# Shaping a nanobody against a Nocardia DUF2945 protein

The target is a DUF2945 domain-containing protein from Nocardia, possibly represented here by a single domain. The binding site spans several of its strands and neighbouring loops.

Target sequence: MFDKLAVGDSVAWWADSHGRGVEAHDPKAVLRSGRVVSVHHHPTEPNRVVACLVECRAPAAGVYIATIRPDQGHQPTVLTRADDH

Starting nanobody: QVQLQESGGGLVQPGGSLRLSCAASGLTSSVYLMSWYRQAPGKERELVATTFSRSDSTQYADSVKGRFTISRDNAKNTVSLQMNSLKPEDTAVYYCNLYSFRDGEQDKYWGQGTQVTVSS

Backbone model:
């Protein structure tokens, strides 16, 4: 899942108010979404993604950066791929 | 703006079936997530099923897996919920929910709800 993310992809994920990843059916779940702006790999395992930075937009906050991480339980779904002609 | 119209609720005996439908109008994006939520009296609203417009992946609450099936018709921007083997604990108002995604923004919409009552 994370290893298929690319810069420019639009993604969505479910998180609680503390930013931890949760299942969609969790009562605390809030749907977050944005565009991947960087993908970070494990320093000694180059195919293993450890984090992605996602540019998000909110009405009150404007544009901000969220970090999604497998070790925080985030399970991003790709909404659209960066490959756009 | 986006409007959601639910239909198909009603009264049914335990073990019976119902099919809910939700039509979305006013969509300006082909990228959206449609869900069914339900709320029983005195309980918090809970997710029942969700589907994404651009893939076949679906998610279900554990309490409905194997009994409920969500499906969609992207040409009509419609989602349906086939509810089989209904139980009294499925009694609730069922709400259609839609997240629309465009230009890095998401917008959330709710329907007005349709009552499902499962009773002898």
């Amino acid at each position: 899942m994370f290893d298929k993310l690319a810069v420019g992809d639009s993604v969505a994920w479910w998180a609680d108010s503390h930013g931890r990843g949760v299942e969609a059916h969790d009562p605390k779940a809030v749907l977050r979404s944005g565009r991947v702006v960087s993908v970070h790999h494990h320093p000694t395992e180059p195919n293993r993604v450890v984090a992605c930075l996602v540019e998000c937009r909110a009405p009150a906050a404007g544009v901000y950066i969220a970090t999604i991480r497998p070790d925080q339980g985030h399970q991003p779904t790709v909404l659209t791929r960066a490959d756009d002609h | 703006q986006v409007q959601l119209q639910e239909s198909g609720g009603g009264l049914v005996q335990p073990g019976g079936s119902l099919r809910l439908s939700c039509a979305a109008s006013g969509l300006t994006s082909s990228v959206y997530l449609m869900s069914w939520y339900r709320q029983a009296p005195g309980k918090e609203r809970e997710l029942v099923a969700t589907t994404f417009s651009r893939s076949d992946s679906t998610q279900y609450a554990d309490s409905v897996k194997g009994r409920f099936t969500i499906s969609r018709d992207n040409a009509k921007n419609t989602v349906s919920l086939q509810m089989n083997s209904l139980k009294p604990e499925d009694t609730a108002v069922y709400y259609c929910n839609l997240y629309s995604f465009r230009d890095g923004e998401q917008d959330k919409y709710w329907g007005q709800g349709t009552q499902v009552t499962v009773s002898s």

Numbering is sequential along each chain and follows no antibody scheme. All structures and effects on binding come from computation, with no experimental measurement.

At the start, binder Val31 (CDR1), Phe52 (CDR2) and Phe101 (CDR3) converge on target Leu79. CDR3 also reaches target Leu31, Ser33 and Arg57, while framework Leu47 rests against target Ala24 and His25. Each trial changes binder residues in the working design, the best nanobody so far.

## The strand face around target Leu79

Trial 1 changes arginine 54 to glycine, phenylalanine 101 to aspartate, glycine 104 to isoleucine and glutamate 105 to serine. Phe101 covers target Leu31, Ser33 and Leu79, Glu105 lies against target Arg57, and the others make marginal contact. The prediction is that these changes greatly weaken binding. No reliable binding arrangement emerges. Placing a charge between two target leucines is a plausible cause, though not isolated.

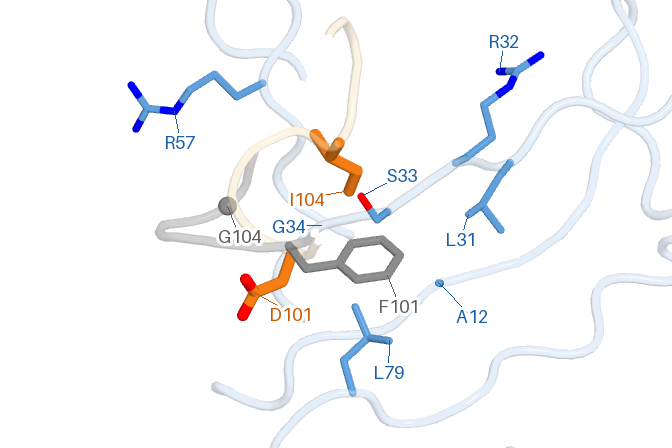
Phenylalanine 101 to aspartate and glycine 104 to isoleucine, overlaid on the earlier pose, with old side chains gray, new ones orange and target residues, including Leu31, Arg57 and Leu79, blue. The close-ups each come from a single predicted structure, whose polar contacts are dashed; the text follows the consensus of the predictions, so the two can differ.

Trial 2 changes valine 31 to tyrosine and tyrosine 99 to phenylalanine, replacing residues that touch target Leu79 and Leu31, respectively. According to the model, the pair likely diminishes binding sharply. The nanobody cannot be placed with confidence, so crowding at 31 and the missing hydroxyl at 99 both remain possible explanations.

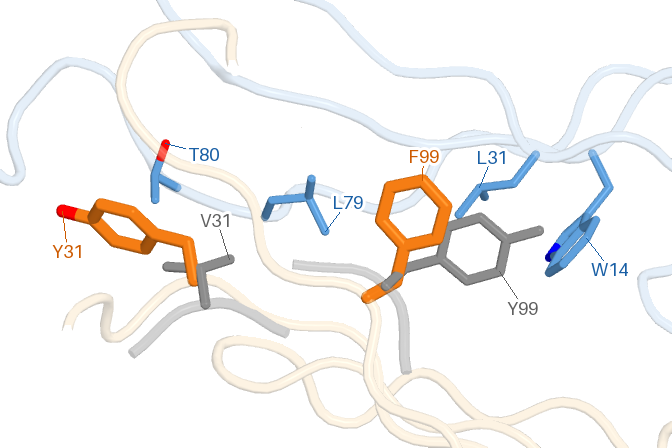
Valine 31 to tyrosine and tyrosine 99 to phenylalanine, with target Leu31 and Leu79.

Trial 3 changes serine 57 to asparagine, where the serine has no stable target contact. Introducing asparagine is expected to raise binding, and it enters the working design. Asn57 lies against target Thr77 and hydrogen-bonds to it, probably because the amide reaches farther than serine's hydroxyl. Binder Phe52 also gains contact with target Ala12.

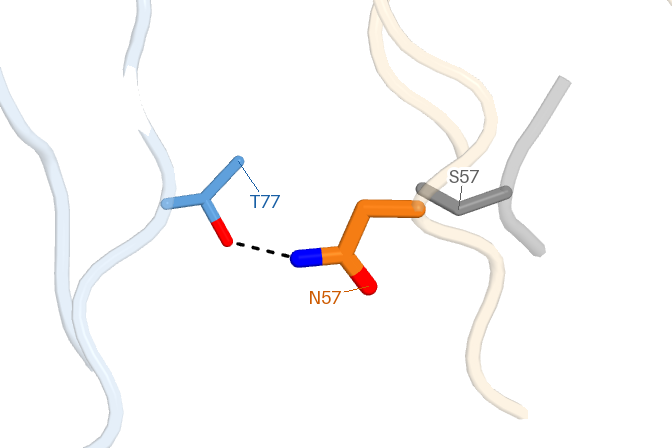
Serine 57 to asparagine, with target Thr77.

Trial 4 changes phenylalanine 52 to isoleucine and phenylalanine 101 to serine. Both rings touch target Leu79, and Phe52 also covers target Ala12 and Thr77. Relative to the working design, modelled binding moves steeply downward. No dependable complex results, perhaps because too much nonpolar surface is removed.

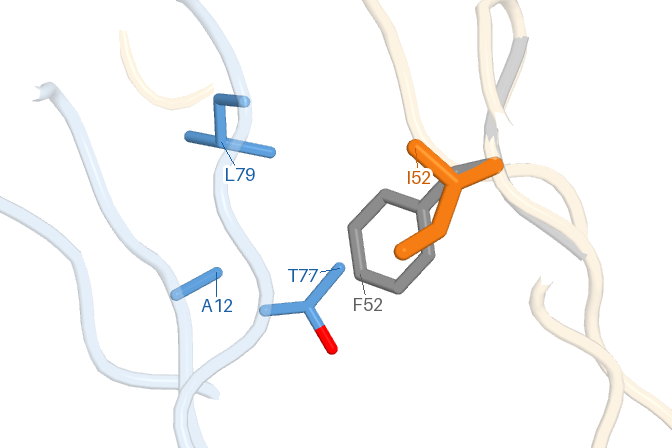
Phenylalanine 52 to isoleucine, overlaid on the earlier pose, with target Ala12, Thr77 and Leu79.

Trial 5 changes only phenylalanine 101 to leucine, replacing the ring over target Leu31, Ser33 and Leu79. The computed binding call is a large loss. The placement becomes uncertain, suggesting that hydrophobicity alone is insufficient and that this patch needs a broad, flat side chain.

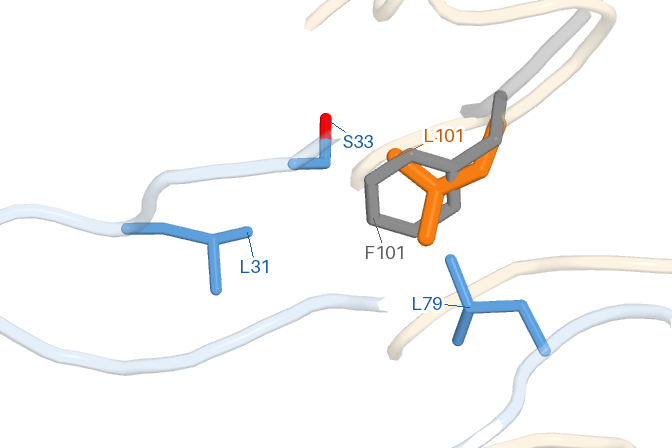
Phenylalanine 101 to leucine, with target Leu31, Ser33 and Leu79.

## CDR3 and the edge at target Arg57

Trial 6 changes glycine 104 to alanine and glutamate 105 to tyrosine. Gly104 grazes target Arg57, and Glu105 rests on it. Introducing both is predicted to leave binding intact, and neither is kept. Tyr105 maintains the arginine contact, while Ala104 brushes target Ser33, Gly34 and Arg35. A negative charge at 105 appears dispensable.

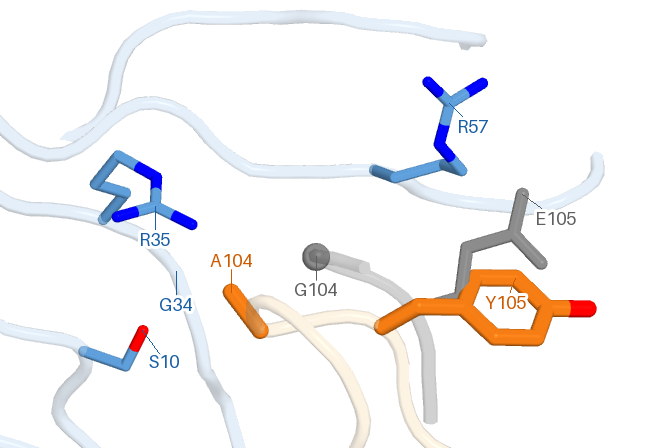
Glycine 104 to alanine and glutamate 105 to tyrosine, with target Gly34, Arg35 and Arg57.

Trial 7 changes phenylalanine 52 to arginine and glycine 104 to tyrosine. Phe52 covers target Ala12, Thr77 and Leu79, whereas Gly104 only skims target Arg57. The expectation is that binding weakens greatly. No convincing complex forms, which could reflect either charge on a largely nonpolar patch or lost glycine flexibility.

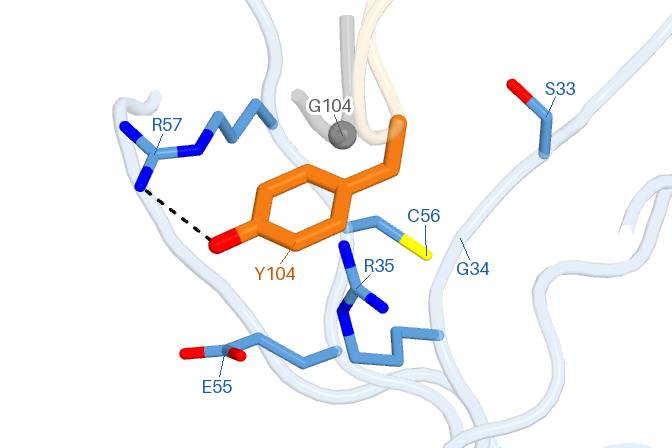
Glycine 104 to tyrosine, with target Ser33, Arg35, Glu55 and Arg57.

Trial 8 changes phenylalanine 101 to histidine, over target Leu31, Ser33 and Leu79, and glutamate 105 to glutamine, against target Arg57. The model indicates that these likely diminish binding severely. The new contacts are unresolved, but histidine's smaller, more polar ring may suit the leucines poorly.

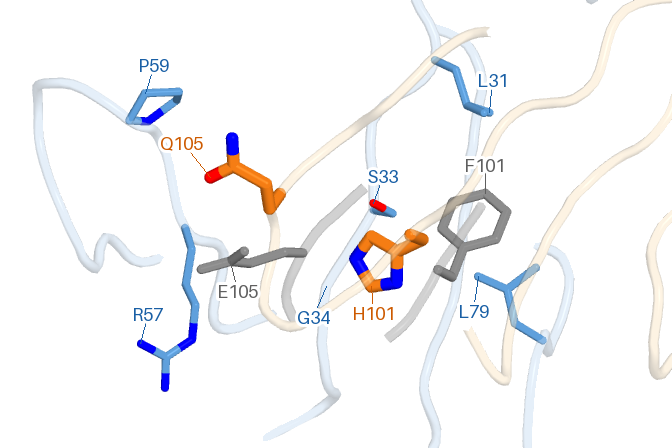
Phenylalanine 101 to histidine and glutamate 105 to glutamine, with target Leu31, Arg57 and Leu79.

## CDR2 along target Thr77, and the flanking contacts

Trial 9 changes serine 55 to proline, where serine lightly touches target Thr77 and Val78. Modelled binding moves neither up nor down, so serine stays. Pro55 rests on target Thr77 and binder Leu33 meets target Trp14 and Leu31, but binder Gln106 loses its hydrogen bond to target Ser33. These effects may cancel.

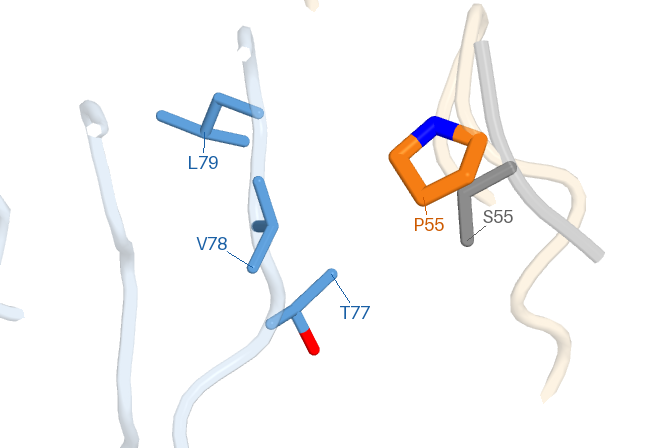
Serine 55 to proline, with target Thr77, Val78 and Leu79.

Trial 10 changes phenylalanine 52 to tyrosine, serine 55 to tyrosine, glutamine 59 to methionine and tyrosine 99 to phenylalanine. Phe52 covers target Ala12, Thr77 and Leu79, Tyr99 touches target Leu31, and the others make faint contact. The predicted call is a loss of binding. Tyr52 lacks the Ala12 contact, while Tyr55 stretches along target Val78 to Arg81, hydrogen-bonding to the Arg81 backbone and target Asp84. These extensive contacts do not explain the decline.

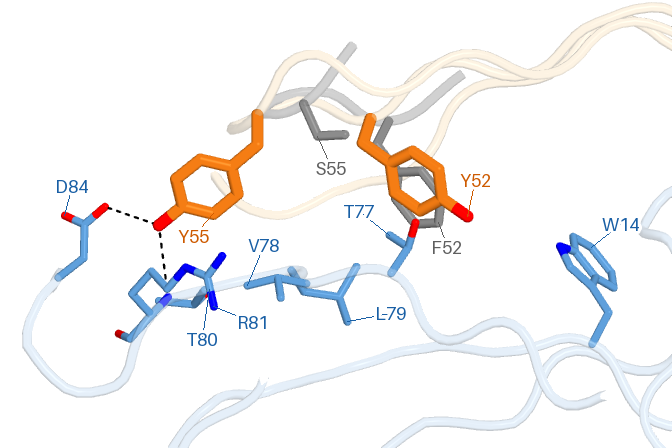
Serine 55 to tyrosine and phenylalanine 52 to tyrosine, with target Thr77, Leu79, Arg81 and Asp84.

Trial 11 changes phenylalanine 52 to leucine, on the same patch, and aspartate 103 to asparagine, at the fringe of target Arg57. The prediction is that binding stays about the same, and neither change is adopted. Leu52 retains only target Leu79, and Asn103 remains peripheral. Position 52 thus seems to tolerate leucine better than position 101 does.

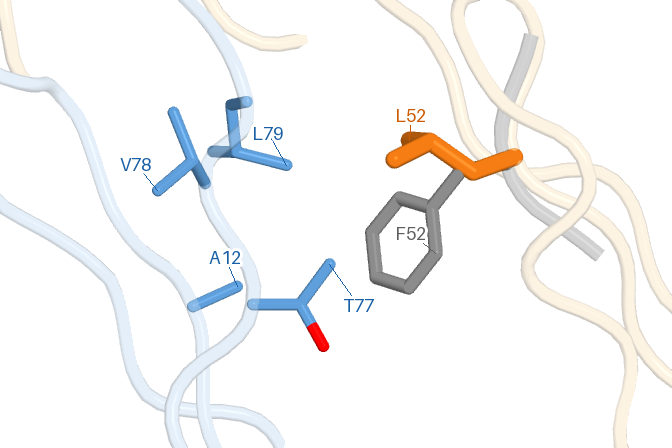
Phenylalanine 52 to leucine, with target Ala12, Thr77 and Leu79.

Trial 12 changes glutamate 105 to leucine, against target Arg57. By the model's account, this likely has no effect on binding, and glutamate stays. Leu105 preserves the contact, and binder Leu33 gains one with target Leu31. Charge pairing at 105 again seems to contribute little.

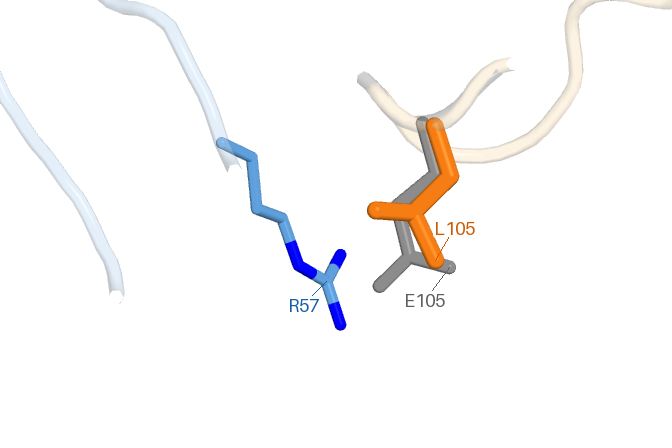
Glutamate 105 to leucine, with target Arg57.

Trial 13 changes leucine 33 to valine and phenylalanine 52 to tyrosine. Leu33 grazes target Trp14 and Leu31, and Phe52 covers target Ala12, Thr77 and Leu79. Introducing the pair is predicted to raise binding greatly, and both are carried forward. Tyr52 hydrogen-bonds to target Trp14 while resting on Thr77. Val33 settles against target Leu31, which binder Phe101 relinquishes. The smaller valine may allow a tyrosine hydrogen bond absent in trial 10, although neither change is tested alone.

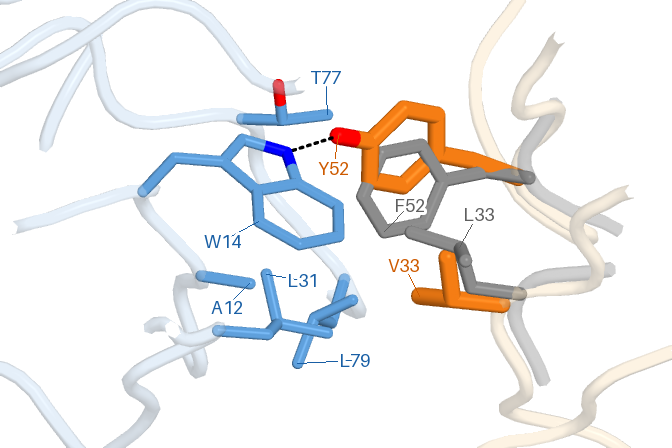
Phenylalanine 52 to tyrosine and leucine 33 to valine, with target Trp14, Leu31 and Thr77.

## Across the site, from target Trp14 to Arg57

Trial 14 changes tyrosine 52 to asparagine, phenylalanine 101 to tryptophan, glutamate 105 to aspartate and glutamine 106 to methionine. Tyr52 hydrogen-bonds to target Trp14, and Gln106 to target Ser33 and the Leu31 backbone. Phe101 covers target Ser33 and Leu79, while Glu105 now only skims target Arg57. Computed binding falls far below that of the working design. No trustworthy placement remains, possibly because two hydrogen-bonding residues are replaced together.

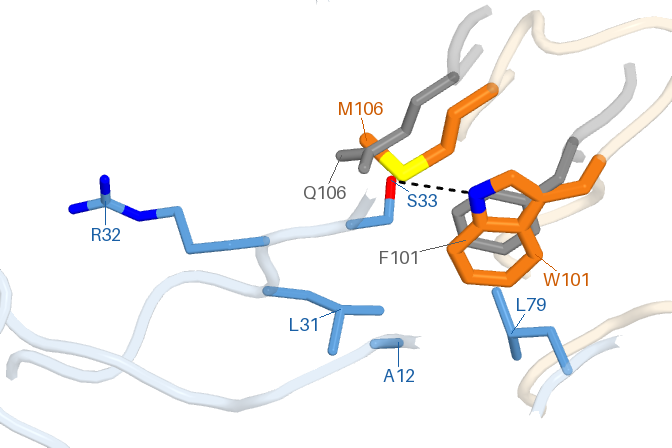
Phenylalanine 101 to tryptophan and glutamine 106 to methionine, with target Leu31, Ser33 and Leu79.

Trial 15 changes tyrosine 99 to asparagine, phenylalanine 101 to tryptophan, aspartate 103 to glycine and glutamate 105 to tyrosine. Tyr99 touches target Leu31, Phe101 covers target Ser33 and Leu79, and both acids brush target Arg57. The modelled binding call is a gain, and all four join the working design. Trp101 keeps the ring's contacts and adds a hydrogen bond to Ser33, while Tyr105 spreads over target Arg57, Ala58 and Pro59. Asn99 and Gly103 touch what their predecessors did. The two aromatics plausibly supply the benefit, but their shares are unknown.

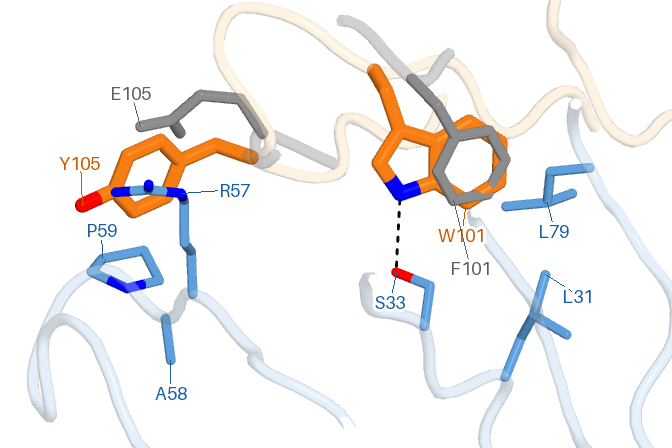
Phenylalanine 101 to tryptophan and glutamate 105 to tyrosine, with target Ser33, Arg57, Pro59 and Leu79.

Trial 16 changes tyrosine 52 to phenylalanine, asparagine 99 to tyrosine, tryptophan 101 to phenylalanine and tyrosine 105 to glutamate. Their target partners include Trp14, Leu31, Ser33 and Pro59, respectively. These reversions are expected to weaken binding greatly. Positions 52 and 101 lose their hydrogen bonds, Glu105 finds no stable partner, and the binder Tyr60 backbone loses its bond to target His25. The losses probably accumulate.

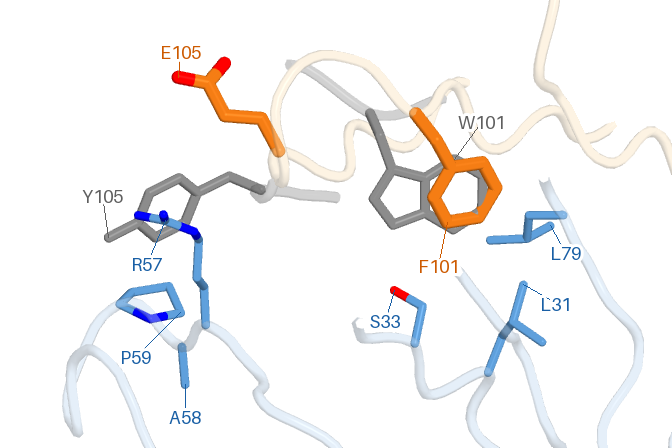
Tryptophan 101 to phenylalanine and tyrosine 105 to glutamate, with target Ser33, Arg57, Pro59 and Leu79.

Trial 17 changes tyrosine 52 to phenylalanine, asparagine 57 to serine, tyrosine 105 to glutamate and lysine 108 to glutamine. The first three engage target Trp14, Thr77 and Arg57 to Pro59, respectively, while Lys108 has no lasting contact. From the model, the set likely diminishes binding substantially. The hydrogen bonds from 52 and 57 disappear, Glu105 disengages, and binder Gln106 releases the target Leu31 backbone. Binder Trp101 gains contact with that leucine but apparently cannot compensate.

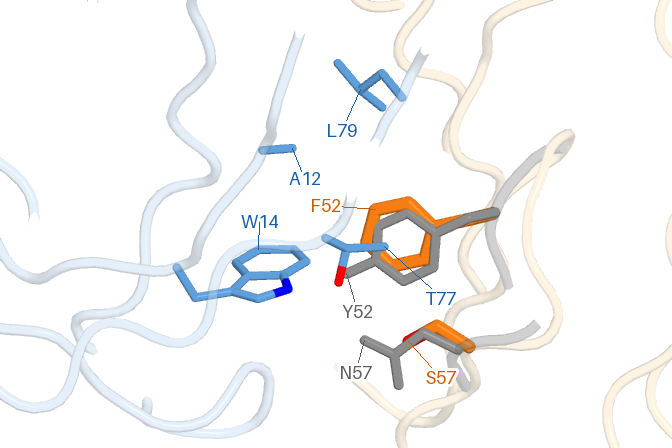
Tyrosine 52 to phenylalanine and asparagine 57 to serine, with target Trp14, Thr77 and Leu79.

Trial 18 changes valine 31 to glycine and tyrosine 52 to aspartate. Val31 sits on target Leu79 and Thr80, and Tyr52 bridges target Trp14 and Thr77. Introducing both is predicted to lower binding steeply. Gly31 scarcely reaches its neighbours, and Asp52 hydrogen-bonds to Thr77 as binder Asn57 loses that bond. Binder Gln59 switches from target Trp14 to the Ala24 backbone. Rearranged polar contacts seemingly cannot replace the lost packing.

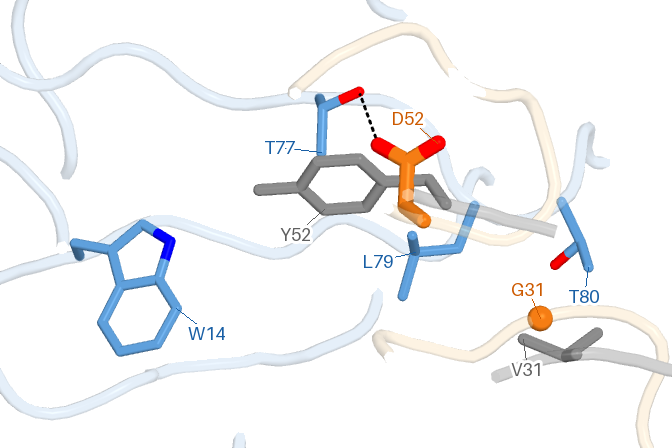
Tyrosine 52 to aspartate and valine 31 to glycine, with target Trp14, Thr77, Leu79 and Thr80.

Trial 19 changes glycine 103 to asparagine, where glycine just grazes target Arg57. Modelled binding moves neither up nor down, so glycine stays. The Asn103 backbone hydrogen-bonds to that arginine, a peripheral interaction that may gain little over contact with water.

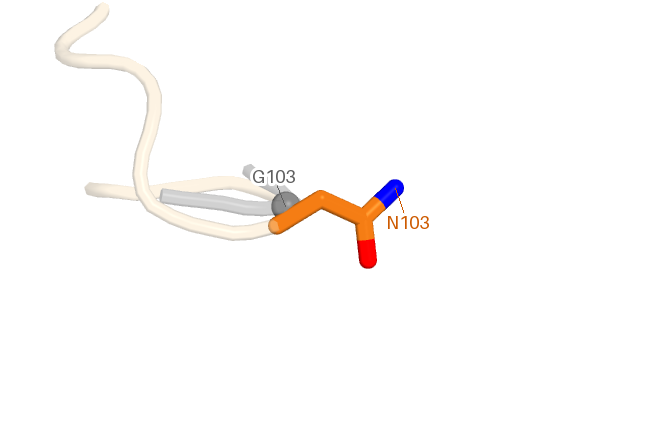
Glycine 103 to asparagine, with no target residue near enough to draw.

## The assembled interface

The best design comes from trial 15 and is predicted to bind far better than the start, with a confidently modelled interface. It carries forward Val33, Tyr52, Asn57, Asn99, Trp101, Gly103 and Tyr105.

Final nanobody: QVQLQESGGGLVQPGGSLRLSCAASGLTSSVYVMSWYRQAPGKERELVATTYSRSDNTQYADSVKGRFTISRDNAKNTVSLQMNSLKPEDTAVYYCNLNSWRGGYQDKYWGQGTQVTVSS

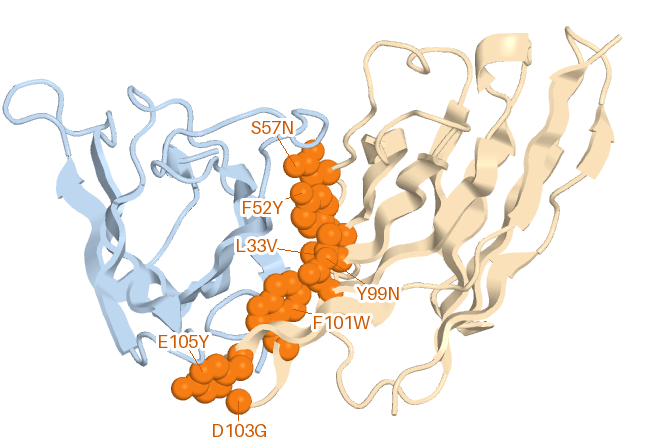
The final complex, with the target pale blue, the binder pale orange and side chains that differ from the start as orange spheres.

The predictions favor a large aromatic at binder position 101, over target Ser33 and Leu79, where tryptophan can also donate a hydrogen bond. They favor tyrosine at 52 together with compact valine at 33, engaging target Trp14 and Leu31, and asparagine at 57 to reach target Thr77. Tyrosine at 105 suits target Arg57 to Pro59 alongside the other CDR3 changes, and no negative charge seems necessary there.

Binder Val31 and Gln106 appear worth retaining, although they are replaced only in combinations. The predictions disfavor smaller side chains at 101 and, on evidence from combined changes, charged residues at 52. Extra contacts from positions 55 and 103 bring no computed gain.